The target is a thioredoxin domain-containing protein from a viral metagenome.

Target sequence: MPALPLLTELRDRAHFAEVLQKNPGLFIVKFGAEWCGPCKKIEGLVHEWFEQTNEKVQCAVIDVDEAFDVYAFLKSKKMVNGIPAILCYEKGNINYVPNDVVIGADPEQVGAFFTRCLSKVM

Starting binder: DEDSEEELDEFFAWGREQIKLYKQGKADPDFAEAYAKGTAKGDFGDAMMKALRRAFKKWKKRVNQ

In silico complex, binder last:
Amino acid sequence: MPALPLLTELRDRAHFAEVLQKNPGLFIVKFGAEWCGPCKKIEGLVHEWFEQTNEKVQCAVIDVDEAFDVYAFLKSKKMVNGIPAILCYEKGNINYVPNDVVIGADPEQVGAFFTRCLSKVM
Amino acid sequence: DEDSEEELDEFFAWGREQIKLYKQGKADPDFAEAYAKGTAKGDFGDAMMKALRRAFKKWKKRVNQ
Repeated sequence: MPALPLLTELRDRAHFAEVLQKNPGLFIVKFGAEWCGPCKKIEGLVHEWFEQTNEKVQCAVIDVDEAFDVYAFLKSKKMVNGIPAILCYEKGNINYVPNDVVIGADPEQVGAFFTRCLSKVM
Repeated sequence: DEDSEEELDEFFAWGREQIKLYKQGKADPDFAEAYAKGTAKGDFGDAMMKALRRAFKKWKKRVNQ
């Protein structure tokens, strides 16, 4: 189990901003959907990485159907392109521009992303 | 581009509600078509987003007439 309870909702951009302000060290959010085949390919890998996090990392697994406002906004700003997409925000970053991102379902790229992110707090 | 920050905000809120309506079979027909085609492809790509934005603009034009 992750050290902090997993977030499963990002209701809108105001809620997203609130989460960024309360960031304990890193905020790592994965966007996906039930209808997304590639998302399923990395679900287990991402879960395993989230389980290794400490109390400095807030993890989120977000269904874009339940977070259209946030995802569409990020898409419109070209911060994401498709799903799955995993973004990392460092504490103090209250801007929509993530500190790091991985798009797609390549397990090597996903692993490298987590290695980069978690080295900042672990 | 042409879409103001206010108009984009309206699109985001509208799209959120349209997804809820889609799951109930009550979404705007243009939204429903774009969403069904996009989700069948399995990602939230540029083509899907452009089609959803077009559906929003058509809807907004209809409600302003």

Nothing here was measured: all structures and outcomes are computed predictions.

## Variant 1: positions 12 and 39

The binder received tryptophan in place of Phe12, which lay against the target's Arg13, Asp69, Ala72, Phe73 and Ser76, and arginine in place of Thr39, which touched target Trp35. The modelled interface deteriorated, so the starting design remained the template, the best design so far. Trp12 lost Ser76, Arg39 still reached Trp35, and binder Lys23 slipped off target Asp65. Either larger side chain may have fitted poorly.

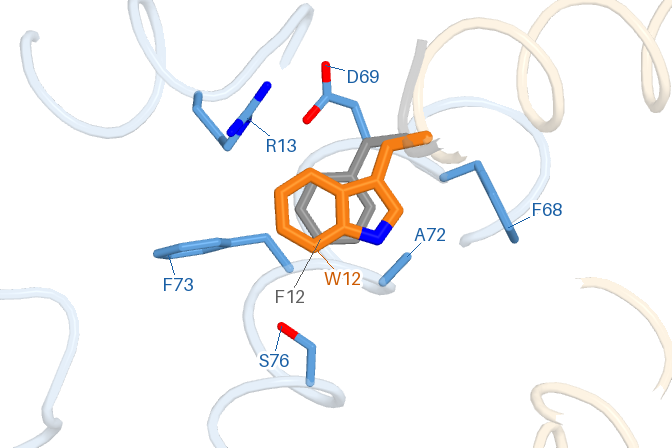
Tryptophan (orange) in place of Phe12 (gray), with target residues including Arg13, Phe73 and Ser76 in blue. In every panel, a dashed line is a polar contact in that particular model; the text counts only contacts that most of the models share.

## Variant 2: position 44

Next came glutamine in place of Phe44, a binder loop residue that contacted target Trp35, Val64, Phe68 and Tyr71 and shared a backbone hydrogen bond with Gly82. The modelled interface deteriorated sharply, and the binder could no longer be placed reliably. A polar amide was probably a poor substitute for a ring in this hydrophobic patch.

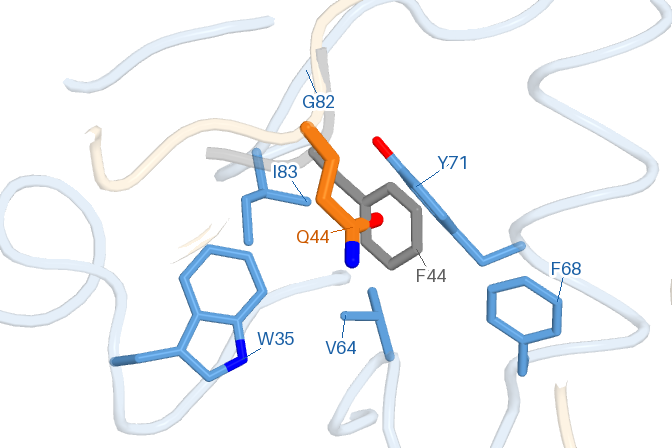
Glutamine in place of Phe44, with target Trp35, Val64, Phe68 and Tyr71.

## Variant 3: position 35

Phenylalanine in place of Tyr35 removed the hydroxyl from a binder residue that hydrogen-bonded to target Asp65. The modelled interface held steady, and the template stayed. Phe35 only grazed Asp65, but new backbone-mediated hydrogen bonds, from binder Asp43 to target Ile83 and binder Phe44 to target Tyr71, may have compensated.

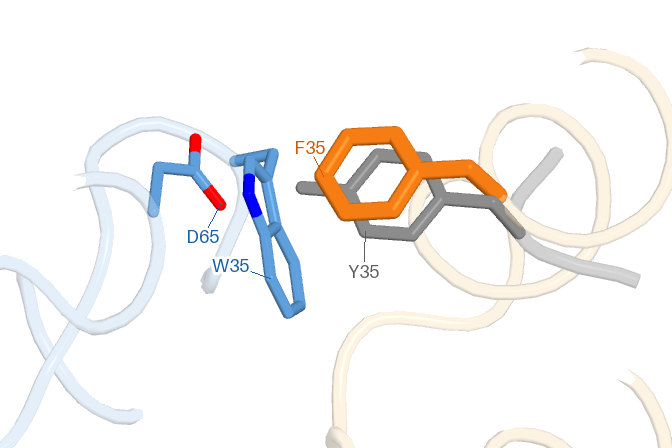
Phenylalanine in place of Tyr35, with target Trp35 and Asp65.

## Variant 4: position 52

The binder's third helix took tyrosine in place of Leu52, which rested on target Phe68. This improved the modelled interface, and the variant became the template. Tyr52 kept that partner, plausibly covering it better with an aromatic ring. Binder Tyr35 also settled against target Asp65 and binder Asp43 bonded to the target's Ile83 backbone, while binder Lys23 and Phe44 lost target Asp65 and Trp35, respectively.

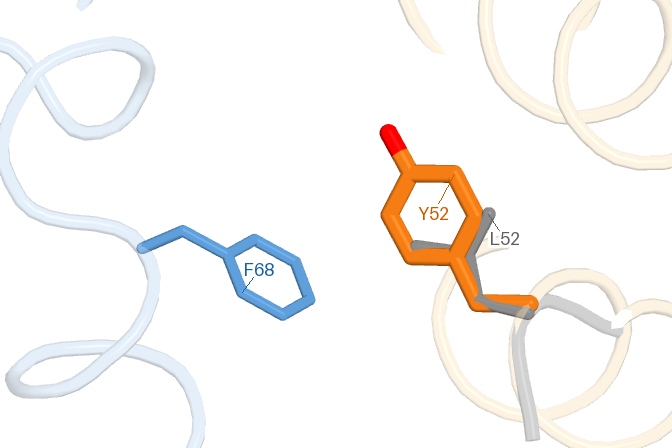
Tyrosine in place of Leu52, with target Phe68.

## Variant 5: position 19

Alanine went in place of Ile19, a first-helix binder residue lying across target Asp65 and Phe68. A large deterioration of the modelled interface followed. Ala19 hardly reached either, binder Phe44 lost Phe68 too, and the Asp43 hydrogen bond vanished. Isoleucine's bulk seemed to support the surrounding packing.

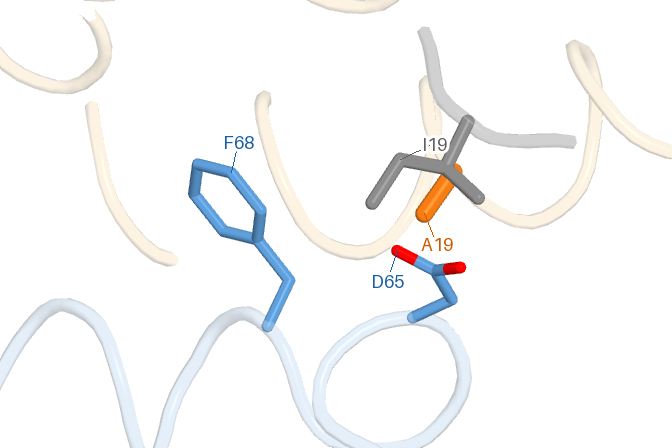
Alanine in place of Ile19, with target Asp65 and Phe68.

## Variant 6: position 16

This variant had isoleucine in place of Arg16, the binder's salt-bridge partner for target Asp69. The modelled interface was essentially unchanged, and the swap was not kept. Ile16 leaned on target Phe68 and Asp69, and binder Phe44 gained a backbone hydrogen bond to target Tyr71, perhaps offsetting the lost charge pair.

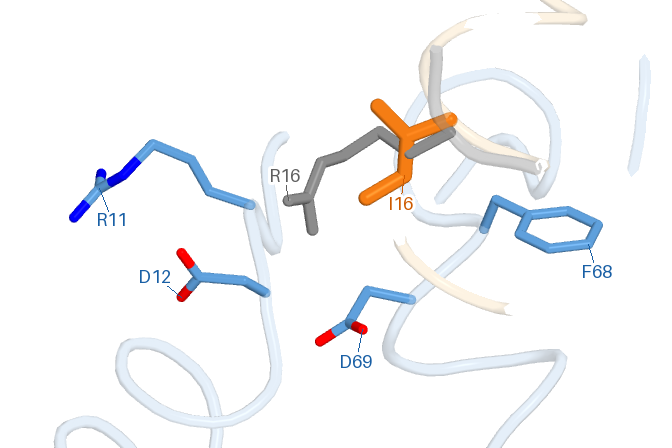
Isoleucine in place of Arg16, with target Phe68 and Asp69.

## Variant 7: position 10

The swap was alanine in place of Glu10, a binder residue with no lasting target contact. The modelled interface neither improved nor deteriorated, so the template stood. Ala10 found no partner either, as expected outside the binding surface.

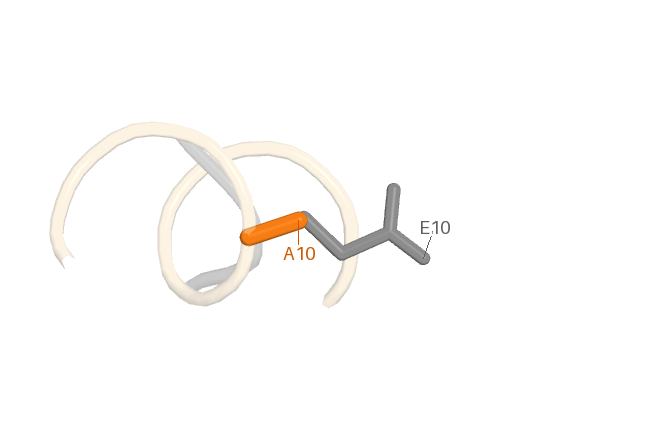
Alanine in place of Glu10, with no target residue close enough to draw.

## Variant 8: positions 12 and 46

Tyrosine in place of Phe12, in the target patch around Ala72 and Phe73, came with glutamate in place of Asp46, the binder's salt-bridge partner for target Lys75. Together they made the modelled interface deteriorate. Tyr12 traded packing against target Ser76 for a hydrogen bond to it, and Glu46 preserved the bridge. These contacts did not explain the decline.

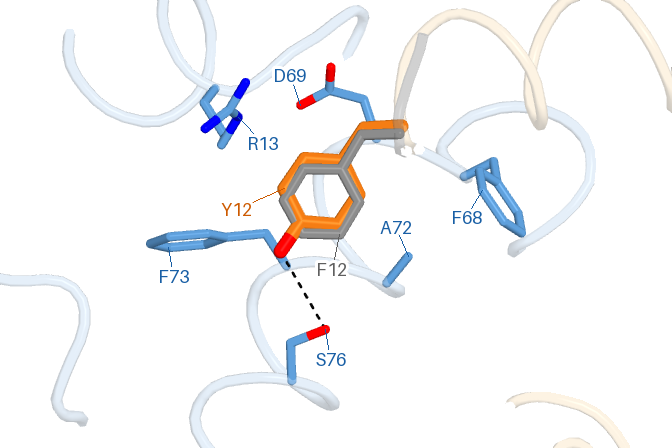
Tyrosine in place of Phe12, with target Arg13, Ala72, Phe73 and Ser76.

## Variant 9: position 44

The binder loop was given isoleucine in place of Phe44, whose ring now touched target Val64, Phe68, Tyr71, Lys75 and Ile83. The modelled interface deteriorated badly. Ile44 reached only Trp35 and Tyr71 and lacked the backbone bond to Gly82, although binder Met49 picked up Phe68. Hydrophobicity alone was apparently insufficient without the broad, flat ring.

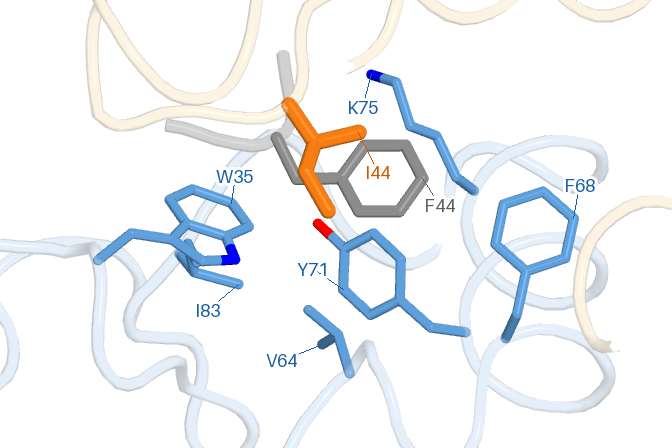
Isoleucine in place of Phe44, with target Trp35, Val64, Phe68 and Tyr71.

## Variant 10: position 39

Methionine was tried in place of Thr39, where the binder's second helix met target Trp35. The result was a steep deterioration of the modelled interface. Met39 still touched Trp35, so the contacts offered no explanation. Arginine here had also been part of a setback, hinting that long side chains fitted poorly.

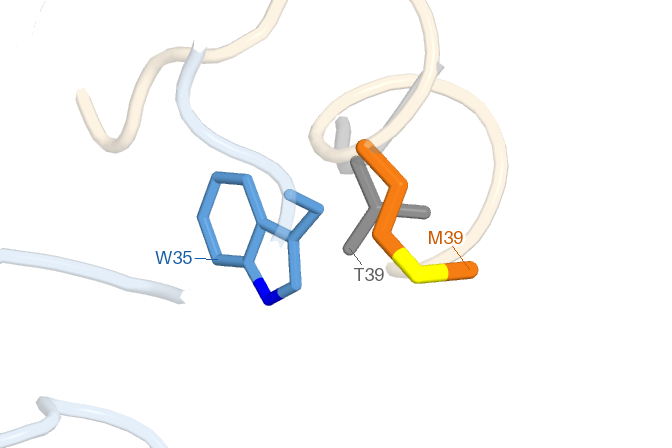
Methionine in place of Thr39, with target Trp35.

## Variant 11: position 43

This binder carried phenylalanine in place of Asp43, which hydrogen-bonded to the backbone of target Ile83. The modelled interface deteriorated greatly. Phe43 lay against target Gly82 instead, and binder Phe44 shifted from target Val64 toward Trp35. The ring could not replace the hydrogen bond and may have displaced its neighbour.

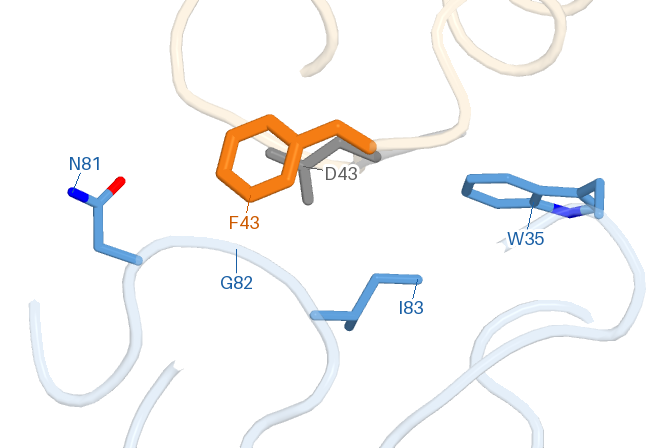
Phenylalanine in place of Asp43, with target Gly82 and Ile83.

## Variant 12: position 45

Aspartate went in place of Gly45, a binder loop residue that only brushed target Lys75 and Gly82. The modelled interface improved, making this the new template. Asp45 had just marginal contact with Lys75, while binder Lys23 gained a salt bridge to target Asp65. A stiffer loop or longer-range attraction to Lys75 might have helped.

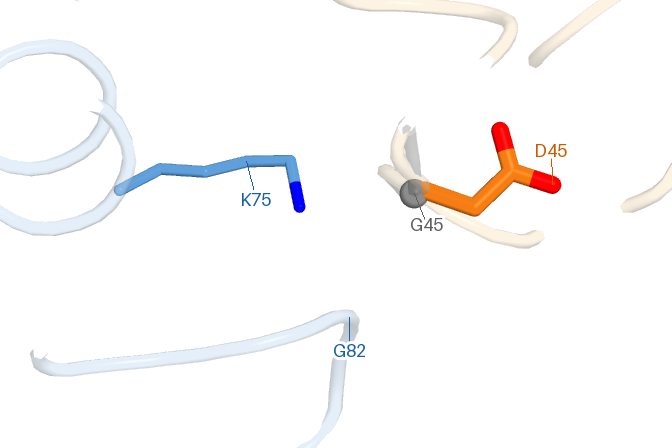
Aspartate in place of Gly45, with target Lys75 and Gly82.

## Variant 13: position 12

Tyrosine in place of Phe12 returned on its own, in the target patch stretching from Arg13 to Ser76. The modelled interface stayed level, and the template was retained. Tyr12 kept all the packing and added a hydrogen bond to Ser76. That tolerance cast suspicion on Glu46 in variant 8, although the template had changed since.

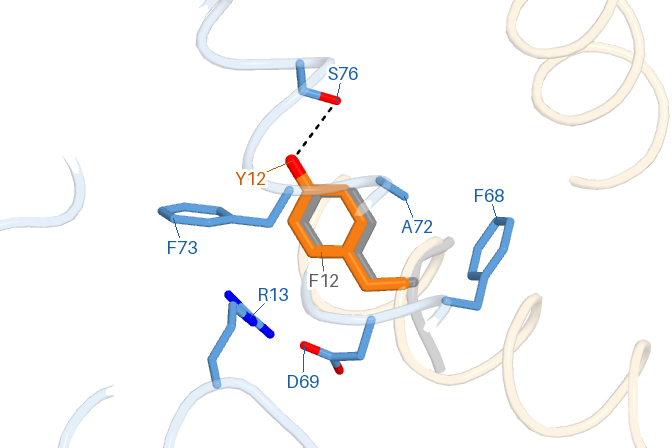
Tyrosine in place of Phe12, with target Arg13, Asp69, Phe73 and Ser76.

## Variant 14: positions 58 and 64

The binder's third helix received alanine in place of Lys58 and glutamine in place of Asn64, neither of which consistently touched the target. No real change in the modelled interface resulted, and neither swap was kept. The new side chains likewise had no stable partners.

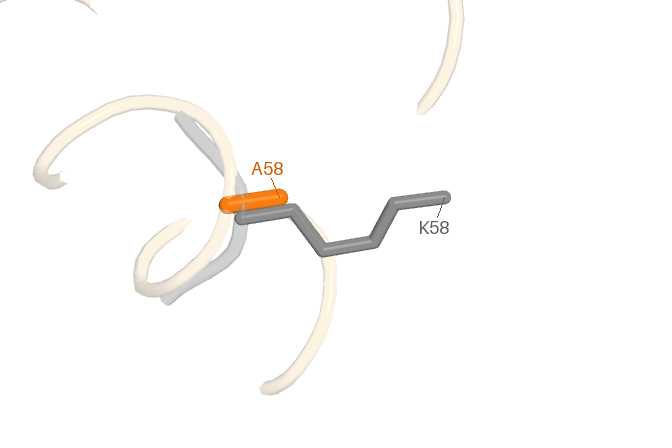
Alanine in place of Lys58, with no target residue near enough to show.

## Variant 15: position 35

Phenylalanine in place of Tyr35 was revisited, with that binder residue now both hydrogen-bonding to and resting against target Asp65. This time the modelled interface deteriorated. Phe35 kept only the packing, and the salt bridges from binder Arg16 and Lys23 to target Asp69 and Asp65 disappeared. Unlike in variant 3, no new bonds appeared, so the hydroxyl's value seemed to depend on context.

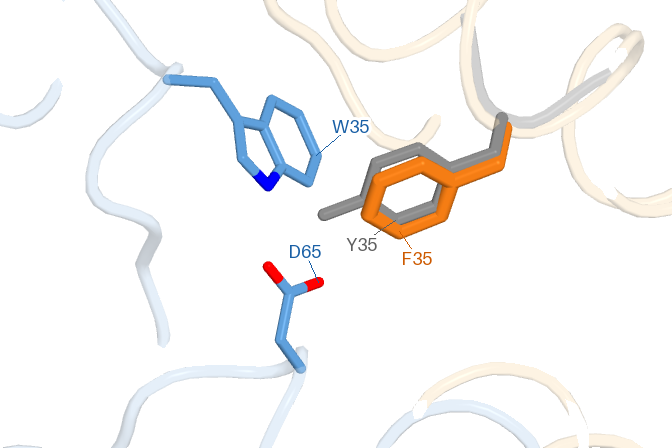
Phenylalanine in place of Tyr35, beside target Asp65 and Trp35.

## Variant 16: position 44

Methionine was put in place of Phe44, the binder ring among target Val64, Phe68, Tyr71, Lys75 and Ile83. The modelled interface suffered a major deterioration. Met44 touched Trp35, Val64 and Tyr71, with a backbone hydrogen bond to Tyr71 rather than Gly82, and binder Met48 lost target Trp35. Like isoleucine, it missed Phe68, suggesting again that the ring's shape mattered.

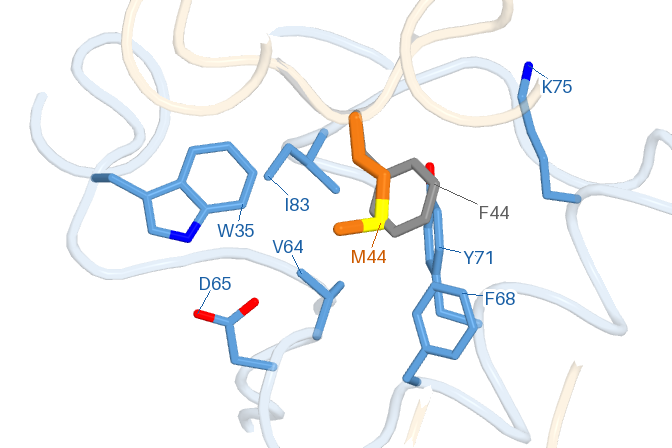
Methionine in place of Phe44, with target Val64, Phe68, Tyr71 and Ile83.

## Variant 17: positions 16 and 49

The binder took lysine in place of Arg16, salt-bridged to target Asp69, and histidine in place of Met49, which touched target Ala72 and Lys75. With both, the modelled interface improved, and the pair entered the template. Lys16 kept the bridge, lay against Asp69 and hydrogen-bonded to the target's Arg11 backbone, while His49 retained only Lys75. Binder Glu5 gained a salt bridge to target Lys77, and binder Lys23 lost its bridge to Asp65. The added polar contacts may have helped, but neither swap was tested alone.

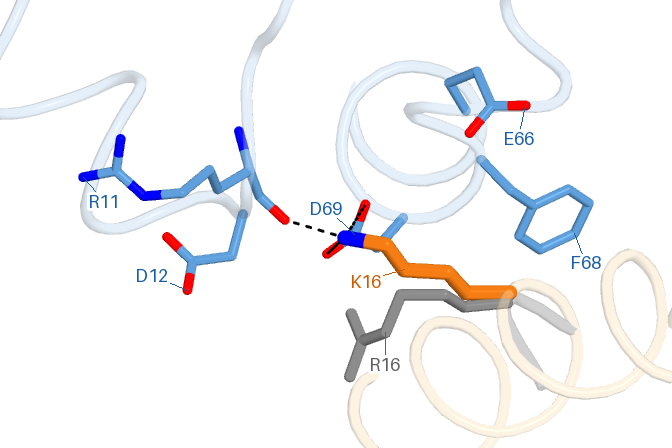
Lysine in place of Arg16, with target Arg11 and Asp69.

## Variant 18: position 23

Phenylalanine was introduced in place of Lys23, the binder's salt-bridge partner for target Glu66. The modelled interface deteriorated severely, leaving no dependable binding arrangement. An uncharged ring was probably ill suited to the acidic target pair Asp65 and Glu66.

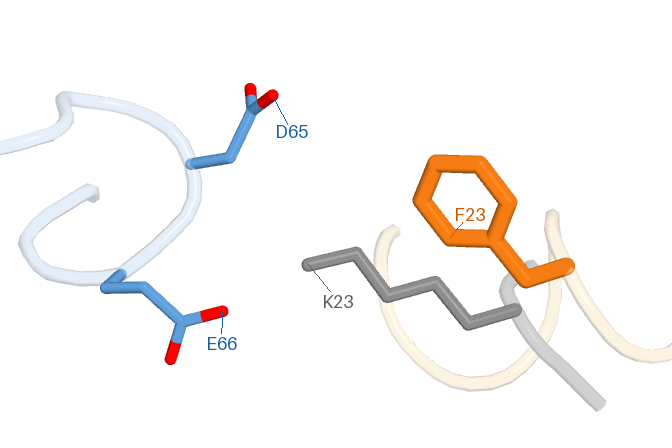
Phenylalanine in place of Lys23, with target Asp65 and Glu66.

## The final design

Variant 17 was the best overall, carrying Lys16, Asp45, His49 and Tyr52. Its modelled interface was confidently predicted and greatly improved over the start.

Final binder: DEDSEEELDEFFAWGKEQIKLYKQGKADPDFAEAYAKGTAKGDFDDAMHKAYRRAFKKWKKRVNQ

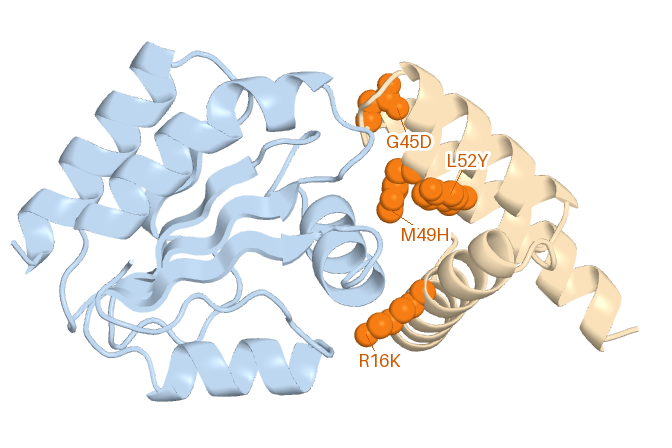
The final complex, with the target pale blue, the binder pale orange and the changed side chains as orange spheres.

## What the target wanted

The predictions favored a hydrophobic core around target Phe68, built from binder Phe11, Ile19, Phe44 and Tyr52. Position 44 called for its ring, 19 for bulk, and 52 preferred tyrosine to leucine. Position 12 accepted phenylalanine or tyrosine against target Ala72 and Phe73, while threonine at 39 suited target Trp35.

Around that core, they favored complementary polar groups: binder Lys23 and Tyr35 facing target Glu66 and Asp65, Asp43 facing the Ile83 backbone, and Asp45 and Asp46 near Lys75. Lys16 facing target Asp69 was favored together with His49, though a charge at 16 was not essential.

The swaps to avoid, by these predictions, were non-aromatic residues at 44, alanine at 19, phenylalanine at 23 or 43, and methionine at 39. Tryptophan at 12, arginine at 39 and glutamate at 46 were suspect, but were tried only in combinations.